The target is 50S ribosomal protein L6 from Patescibacteria bacterium.

Target sequence: MSKIGRLAIQLPDKTTLNLEGNLVTVKGEKGELAWPLPAGITLEKADQTVTLINAEPANPTTRSLHGLARARIANMVQGVTRGFERILEITGVGFKAEVHAAEIWLFVGLSHTVKLPIIPGTEIKVTKNEVTVTGIDKEKVGEMAAQIRAIKKPEPYKGKGIKYRGEVIRRKQGKAVKSSAS

Starting minibinder: SGAEKRYAEGILRQFREVLPEDEERDIERALRGEIRQAKETAKDEVSFEYKVEFALELMEDLLAEVEAAAAQ

All structures and binding outcomes here are computed, and none has been tested by experiment.

## Position 30

What does A30G do in the binder's second helix, where Ala30 rests against the target's Ser64 and Leu68?

It is predicted to improve binding, and the mutant becomes the current lead. Gly30 only grazes those residues. Losing the methyl group may ease a tight fit, though the contacts don't establish this.

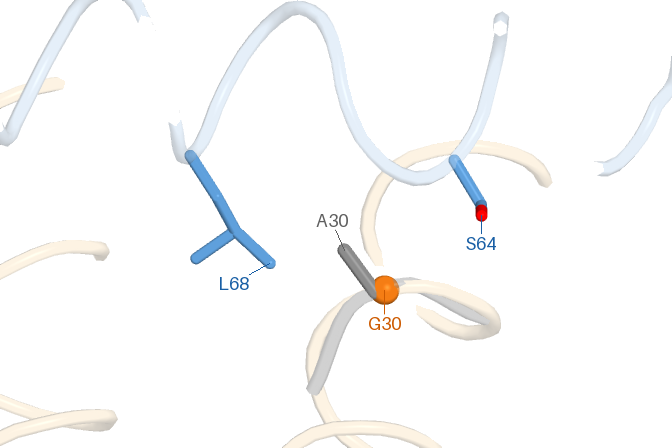
A30G beside the target's Ser64 and Leu68, with the old side chain gray, the new one orange and target residues blue. Only one of the repeated predictions is pictured each time, with dashes for its possible hydrogen bonds; the text goes by what most predictions agree on, which may be fewer bonds.

## Positions 58, 62 and 69

How does L58N/L62V/A69L fare? In the binder's third helix, Leu58 meets the target's Leu68, Ala71 and Arg72, Leu62 meets Gly67, and Ala69 brushes Leu7.

The combination is predicted to be damaging and is dropped. Asn58 keeps the target's Ala71 and hydrogen-bonds to Asn75 and Lys138, Val62 shifts to Ile4 and Ala71, and Leu69 reaches Arg6. Altered nonpolar packing may be responsible, but no single mutation can be blamed.

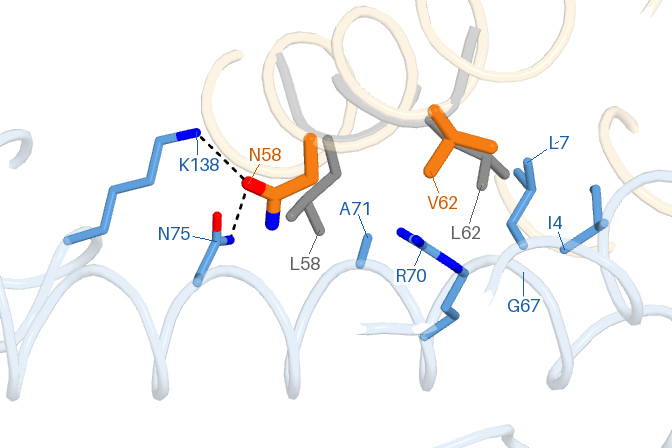
L58N/L62V near the target's Ile4, Gly67, Ala71, Asn75 and Lys138.

## Positions 5, 40 and 66

What about K5E/E40R/V66L, when the binder's Lys5 and Glu40 lie outside the interface and Val66 touches the target's Leu7?

This mutant is predicted to be advantageous and takes over as the current lead. Leu66 stays on the target's Leu7, the new charged residues make no lasting contact, and the binder's Glu57 gains a salt bridge to the target's Lys138. Leucine may fill the space better, but its effect isn't isolated.

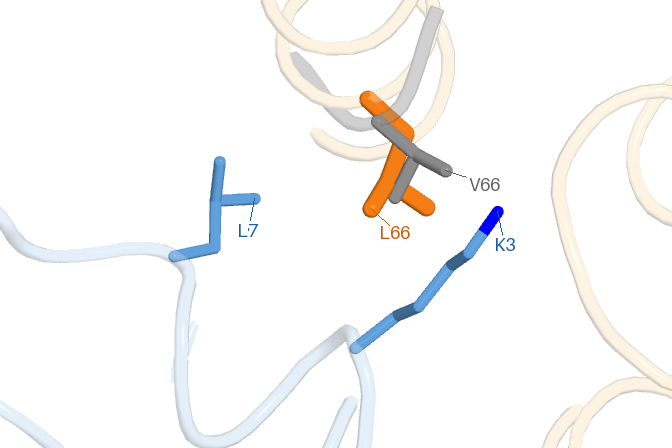
V66L beside the target's Lys3 and Leu7.

## Positions 8 and 58

The binder's Ala8 is away from the target, while Leu58 lies against the target's Ala71 and Asn75. What follows from A8L/L58N?

The pair is predicted to be tolerated, leaving the current lead in place. Leu8 stays clear of the interface, and Asn58 again hydrogen-bonds to the target's Asn75 and Lys138, perhaps offsetting lost packing. This hints that the earlier setback owed more to L62V or A69L.

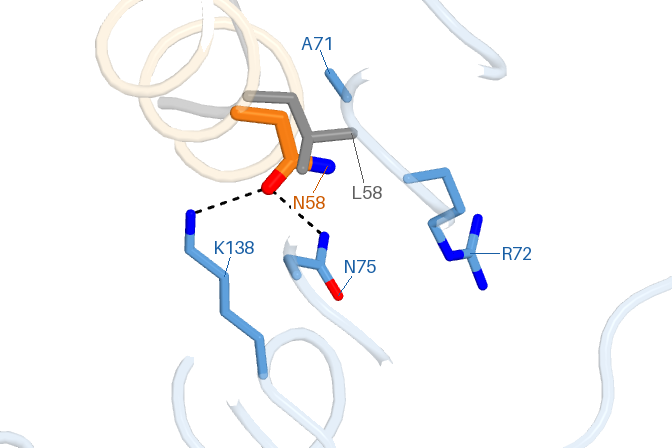
L58N among the target's Ala71, Arg72, Asn75 and Lys138.

## Position 51

Does K51Q matter, given that the binder's Lys51 only skims the target's Glu139?

Predicted binding is essentially unchanged, and the mutation is not kept. Gln51 makes no stable contact, so the lysine's charge probably contributes little.

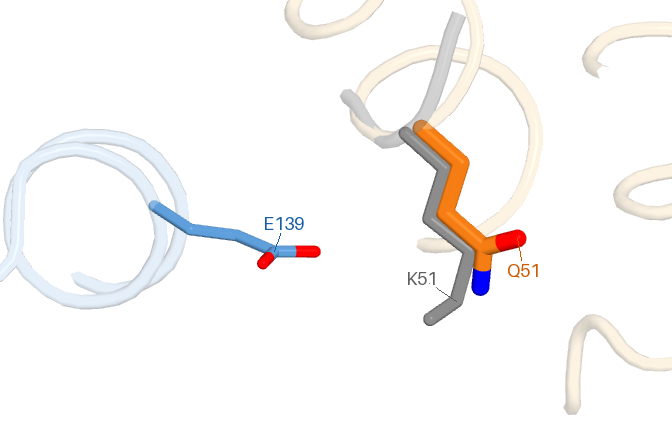
K51Q near the target's Glu139.

## Positions 27 and 50

What comes of I27H/Y50H? The binder's Ile27 touches the target's Ile4, while Tyr50 covers Glu139, Gly142, Glu143 and Ala146 and hydrogen-bonds to the Lys138 backbone.

These mutations are predicted to impair binding and are discarded. His27 still meets the target's Ile4. His50 hydrogen-bonds to the backbone of Glu139 and Glu143 but no longer reaches Ala146. A smaller ring at 50 or greater polarity at 27 could explain the loss.

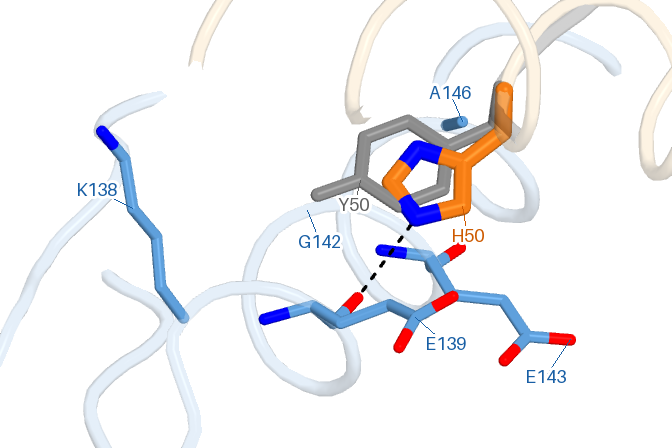
Y50H against the target's Lys138, Glu139, Gly142, Glu143 and Ala146.

## Position 23

What is the effect of E23N, where the binder's Glu23 lies against the target's Ser2 and hydrogen-bonds to the Lys3 backbone?

It is predicted to be damaging, so Glu23 stays. Asn23 hardly reaches the target's Lys3, and the binder's Val18, Leu19 and Pro20 lose their hold on it too. The shorter, neutral side chain seems unable to anchor this end of the target.

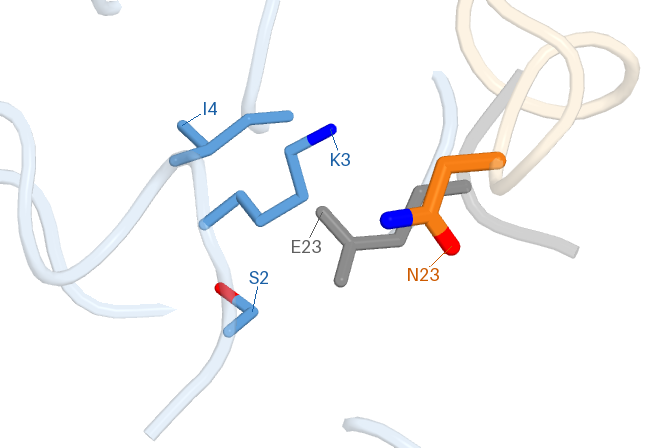
E23N beside the target's Ser2, Lys3 and Ile4.

## Positions 19, 26 and 57

How does L19A/D26Q/E57S compare? The binder's loop residue Leu19 touches the target's Lys3, Asp26 forms a salt bridge with Arg63, and Glu57 bridges to Arg86 and Lys138.

This mutant is predicted to impair binding severely and is set aside. Ala19 loses contact, Gln26 meets the target's Arg63 without a salt bridge, and Ser57 only brushes Lys138. The losses of packing and charge pairing probably add up.

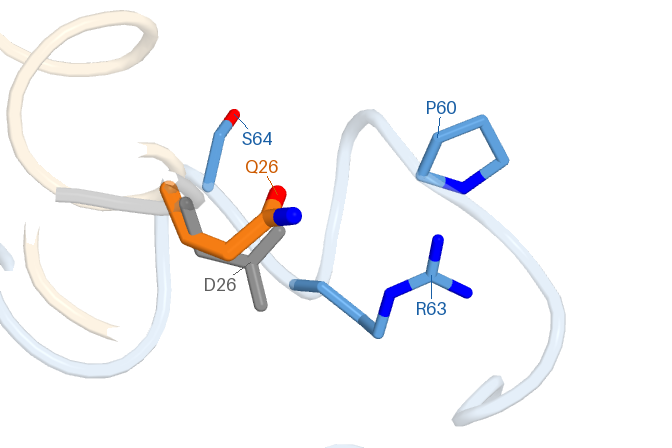
D26Q near the target's Pro60, Arg63 and Ser64.

## Position 53

What happens with E53D, at a binder glutamate that just grazes the target's Arg86?

The mutation is predicted to be tolerated but is not adopted. The shorter Asp53 has no lasting target contact, suggesting that this position is peripheral.

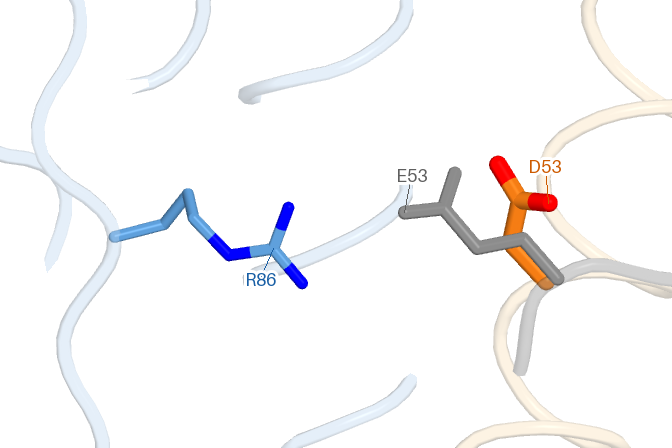
E53D near the target's Arg86.

## Positions 4 and 59

The binder's Glu4 is off the interface, and Met59 leans on the target's Leu68. What does E4N/M59L bring?

Binding is predicted to improve, making this the current lead. Asn4 remains out of contact. Leu59 keeps the target's Leu68, which the binder's Leu58 now also meets, and Leu66 reaches the target's Lys3. Branched leucine may fit more snugly than flexible methionine, though E4N could contribute.

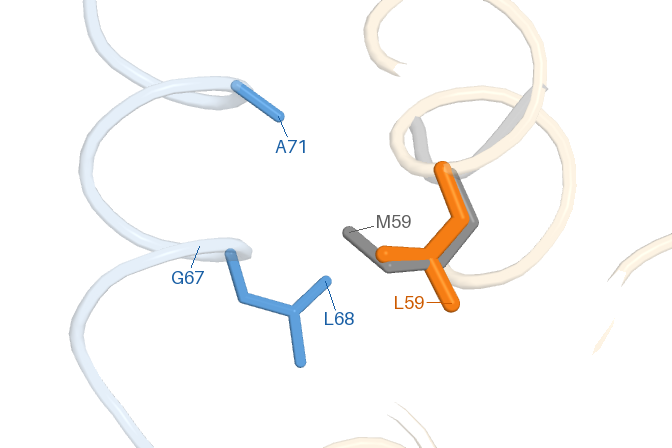
M59L beside the target's Gly67, Leu68 and Ala71.

## Positions 23, 31 and 54

Where does E23N/L31W/F54L lead? The binder's Glu23 holds the target's Ser2 and Lys3, Leu31 skims Leu68, and Phe54 sits against Arg72, Lys138 and Glu139.

The trio is predicted to be highly damaging and is dropped. Asn23 loses its hydrogen bond, Trp31 adds no real contact, and Leu54 retains only the target's Glu139. E23N is already unfavorable alone, and removing the ring at 54 may deepen the loss.

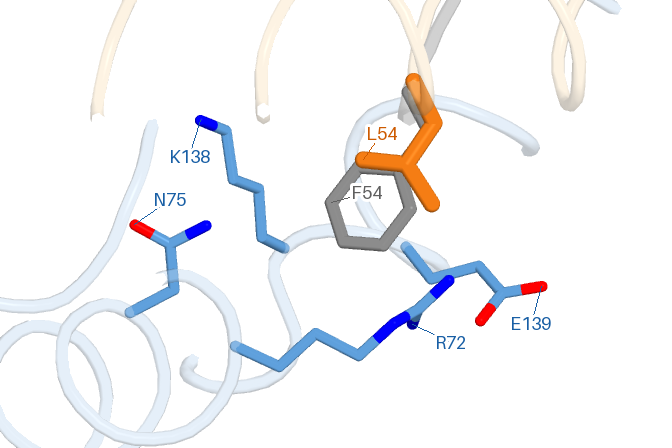
F54L among the target's Arg72, Asn75, Lys138 and Glu139.

## Positions 30 and 66

What if G30A/L66V restores two starting residues? The binder's Gly30 scarcely meets the target's Ser64 and Leu68, while Leu66 touches Lys3 and Leu7.

The reversal is predicted to impair binding, so Gly30 and Leu66 remain. Ala30 presses on the target's Ser64 and Leu68 again, and Val66 keeps only Leu7. This fits the earlier preference for glycine, although valine's shorter reach may also matter.

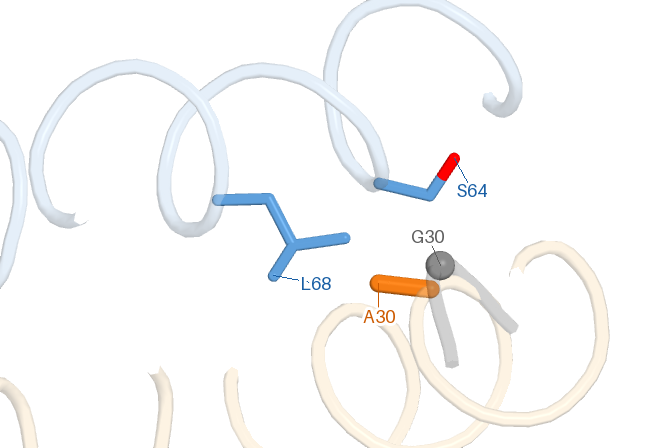
G30A beside the target's Ser64 and Leu68.

## Position 19

How does L19D affect the binder's loop, where Leu19 rests on the target's Lys3?

It is predicted to be damaging and is not kept. Asp19 only brushes the target's Lys3 and Ile4, with no salt bridge, and the binder's Val18 and Pro20 let go of Lys3. Packing along the lysine's carbon chain apparently matters more here than opposite charge.

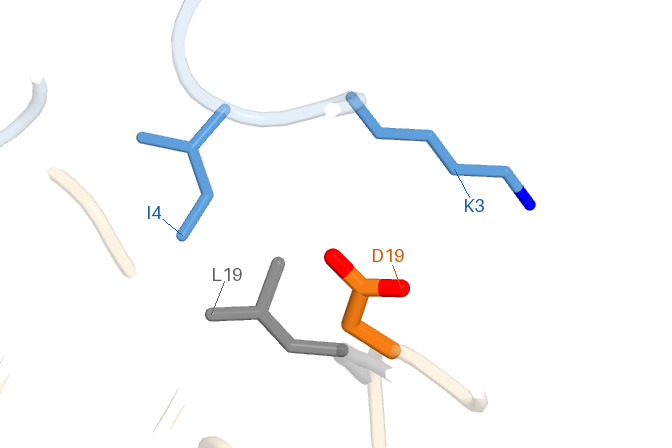
L19D near the target's Lys3 and Ile4.

## Positions 19, 54 and 57

And L19M/F54Y/E57F? The binder's Leu19 meets the target's Lys3, Phe54 meets Arg72, Lys138 and Glu139, and Glu57 pairs with Arg86 and Lys138.

All three together are predicted to be tolerated, and the current lead stands. Met19 and Tyr54 preserve the old packing, and Tyr54 adds a hydrogen bond to the target's Asn75. Phe57 gives up the salt bridges, which may be dispensable or compensated for.

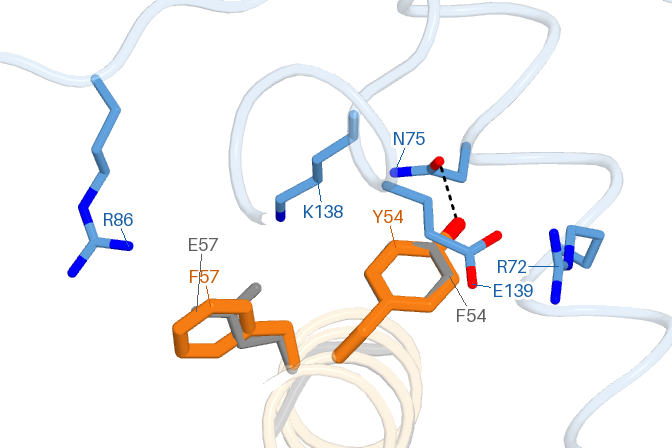
F54Y/E57F near the target's Arg72, Asn75, Arg86, Lys138 and Glu139.

## Position 62

What does L62F change, where the binder's Leu62 lies over the target's Gly67?

Predicted binding stays about level, so Leu62 is retained. Phe62 reaches the target's Ile4, Leu7 and Arg70, but the binder's Leu58 loses the target's Leu68, and Leu66 loses Lys3. The gains and losses may cancel.

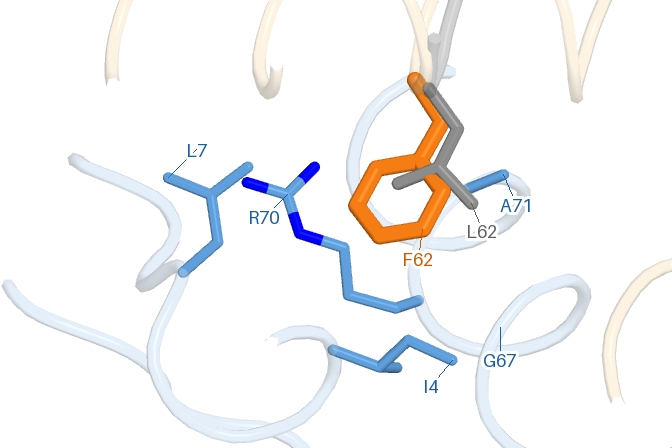
L62F among the target's Ile4, Leu7, Gly67, Arg70 and Ala71.

## Positions 29 and 31

What does R29Q/L31M do? The binder's Arg29 touches the target's Ser64, close to the like-charged Arg63, and Leu31 grazes Leu68.

The pair is predicted to be tolerated and is not carried forward. Gln29 removes the like-charge pairing but only skims the target's Ser64, and Met31 remains marginal. Any relief from repulsion may be offset by lost packing.

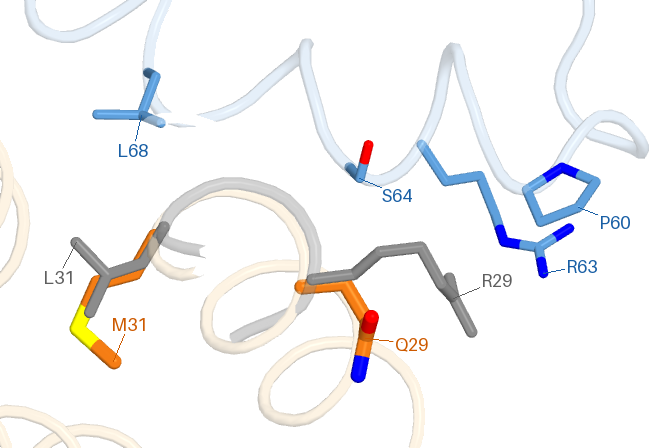
R29Q/L31M near the target's Pro60, Arg63, Ser64 and Leu68.

## What the target asks of a binder

The best design carries E4N/K5E/A30G/E40R/M59L/V66L and is predicted to bind far better than the starting one.

Final sequence: SGANERYAEGILRQFREVLPEDEERDIERGLRGEIRQAKRTAKDEVSFEYKVEFALELLEDLLAELEAAAAQ

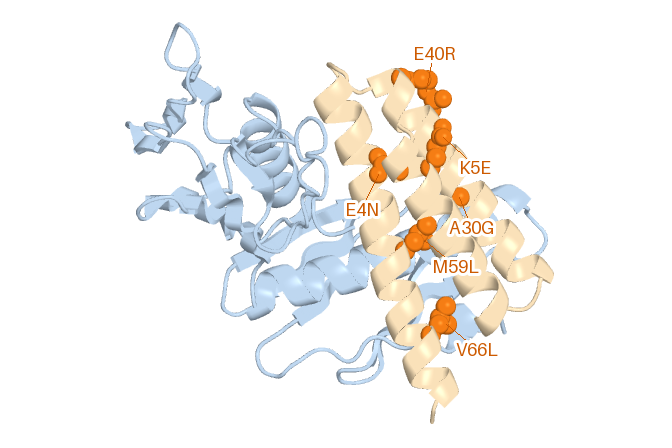
The final complex, with the target pale blue, the binder pale orange and side chains that differ from the start as orange spheres.

At the target's Ser2, Lys3 and Ile4, the predictions favor a long nonpolar residue at binder position 19, glutamate at 23 and probably isoleucine at 27. Along the target helix bearing Gly67, Leu68 and Ala71, they favor glycine at binder position 30. The best design also has leucines at 58, 59 and 62 there, with Leu66 beside the target's Leu7, although asparagine at 58 and phenylalanine at 62 appear acceptable.

Large aromatic rings at binder positions 50 and 54 seem to suit the target's surface from Lys138 to Ala146. The binder's Asp26, Glu57, Asp61 and Glu65 pair with the target's Arg63, Arg86, Lys138 and Arg70, though Glu57 looks replaceable and the others are never varied alone. Binder positions 29, 51 and 53 appear forgiving.

The predictions argue against aspartate at 19, asparagine at 23 and alanine at 30. Less certainly, because the evidence comes from combined mutations, they disfavor shrinking the rings at 50 and 54 or removing several salt bridges at once.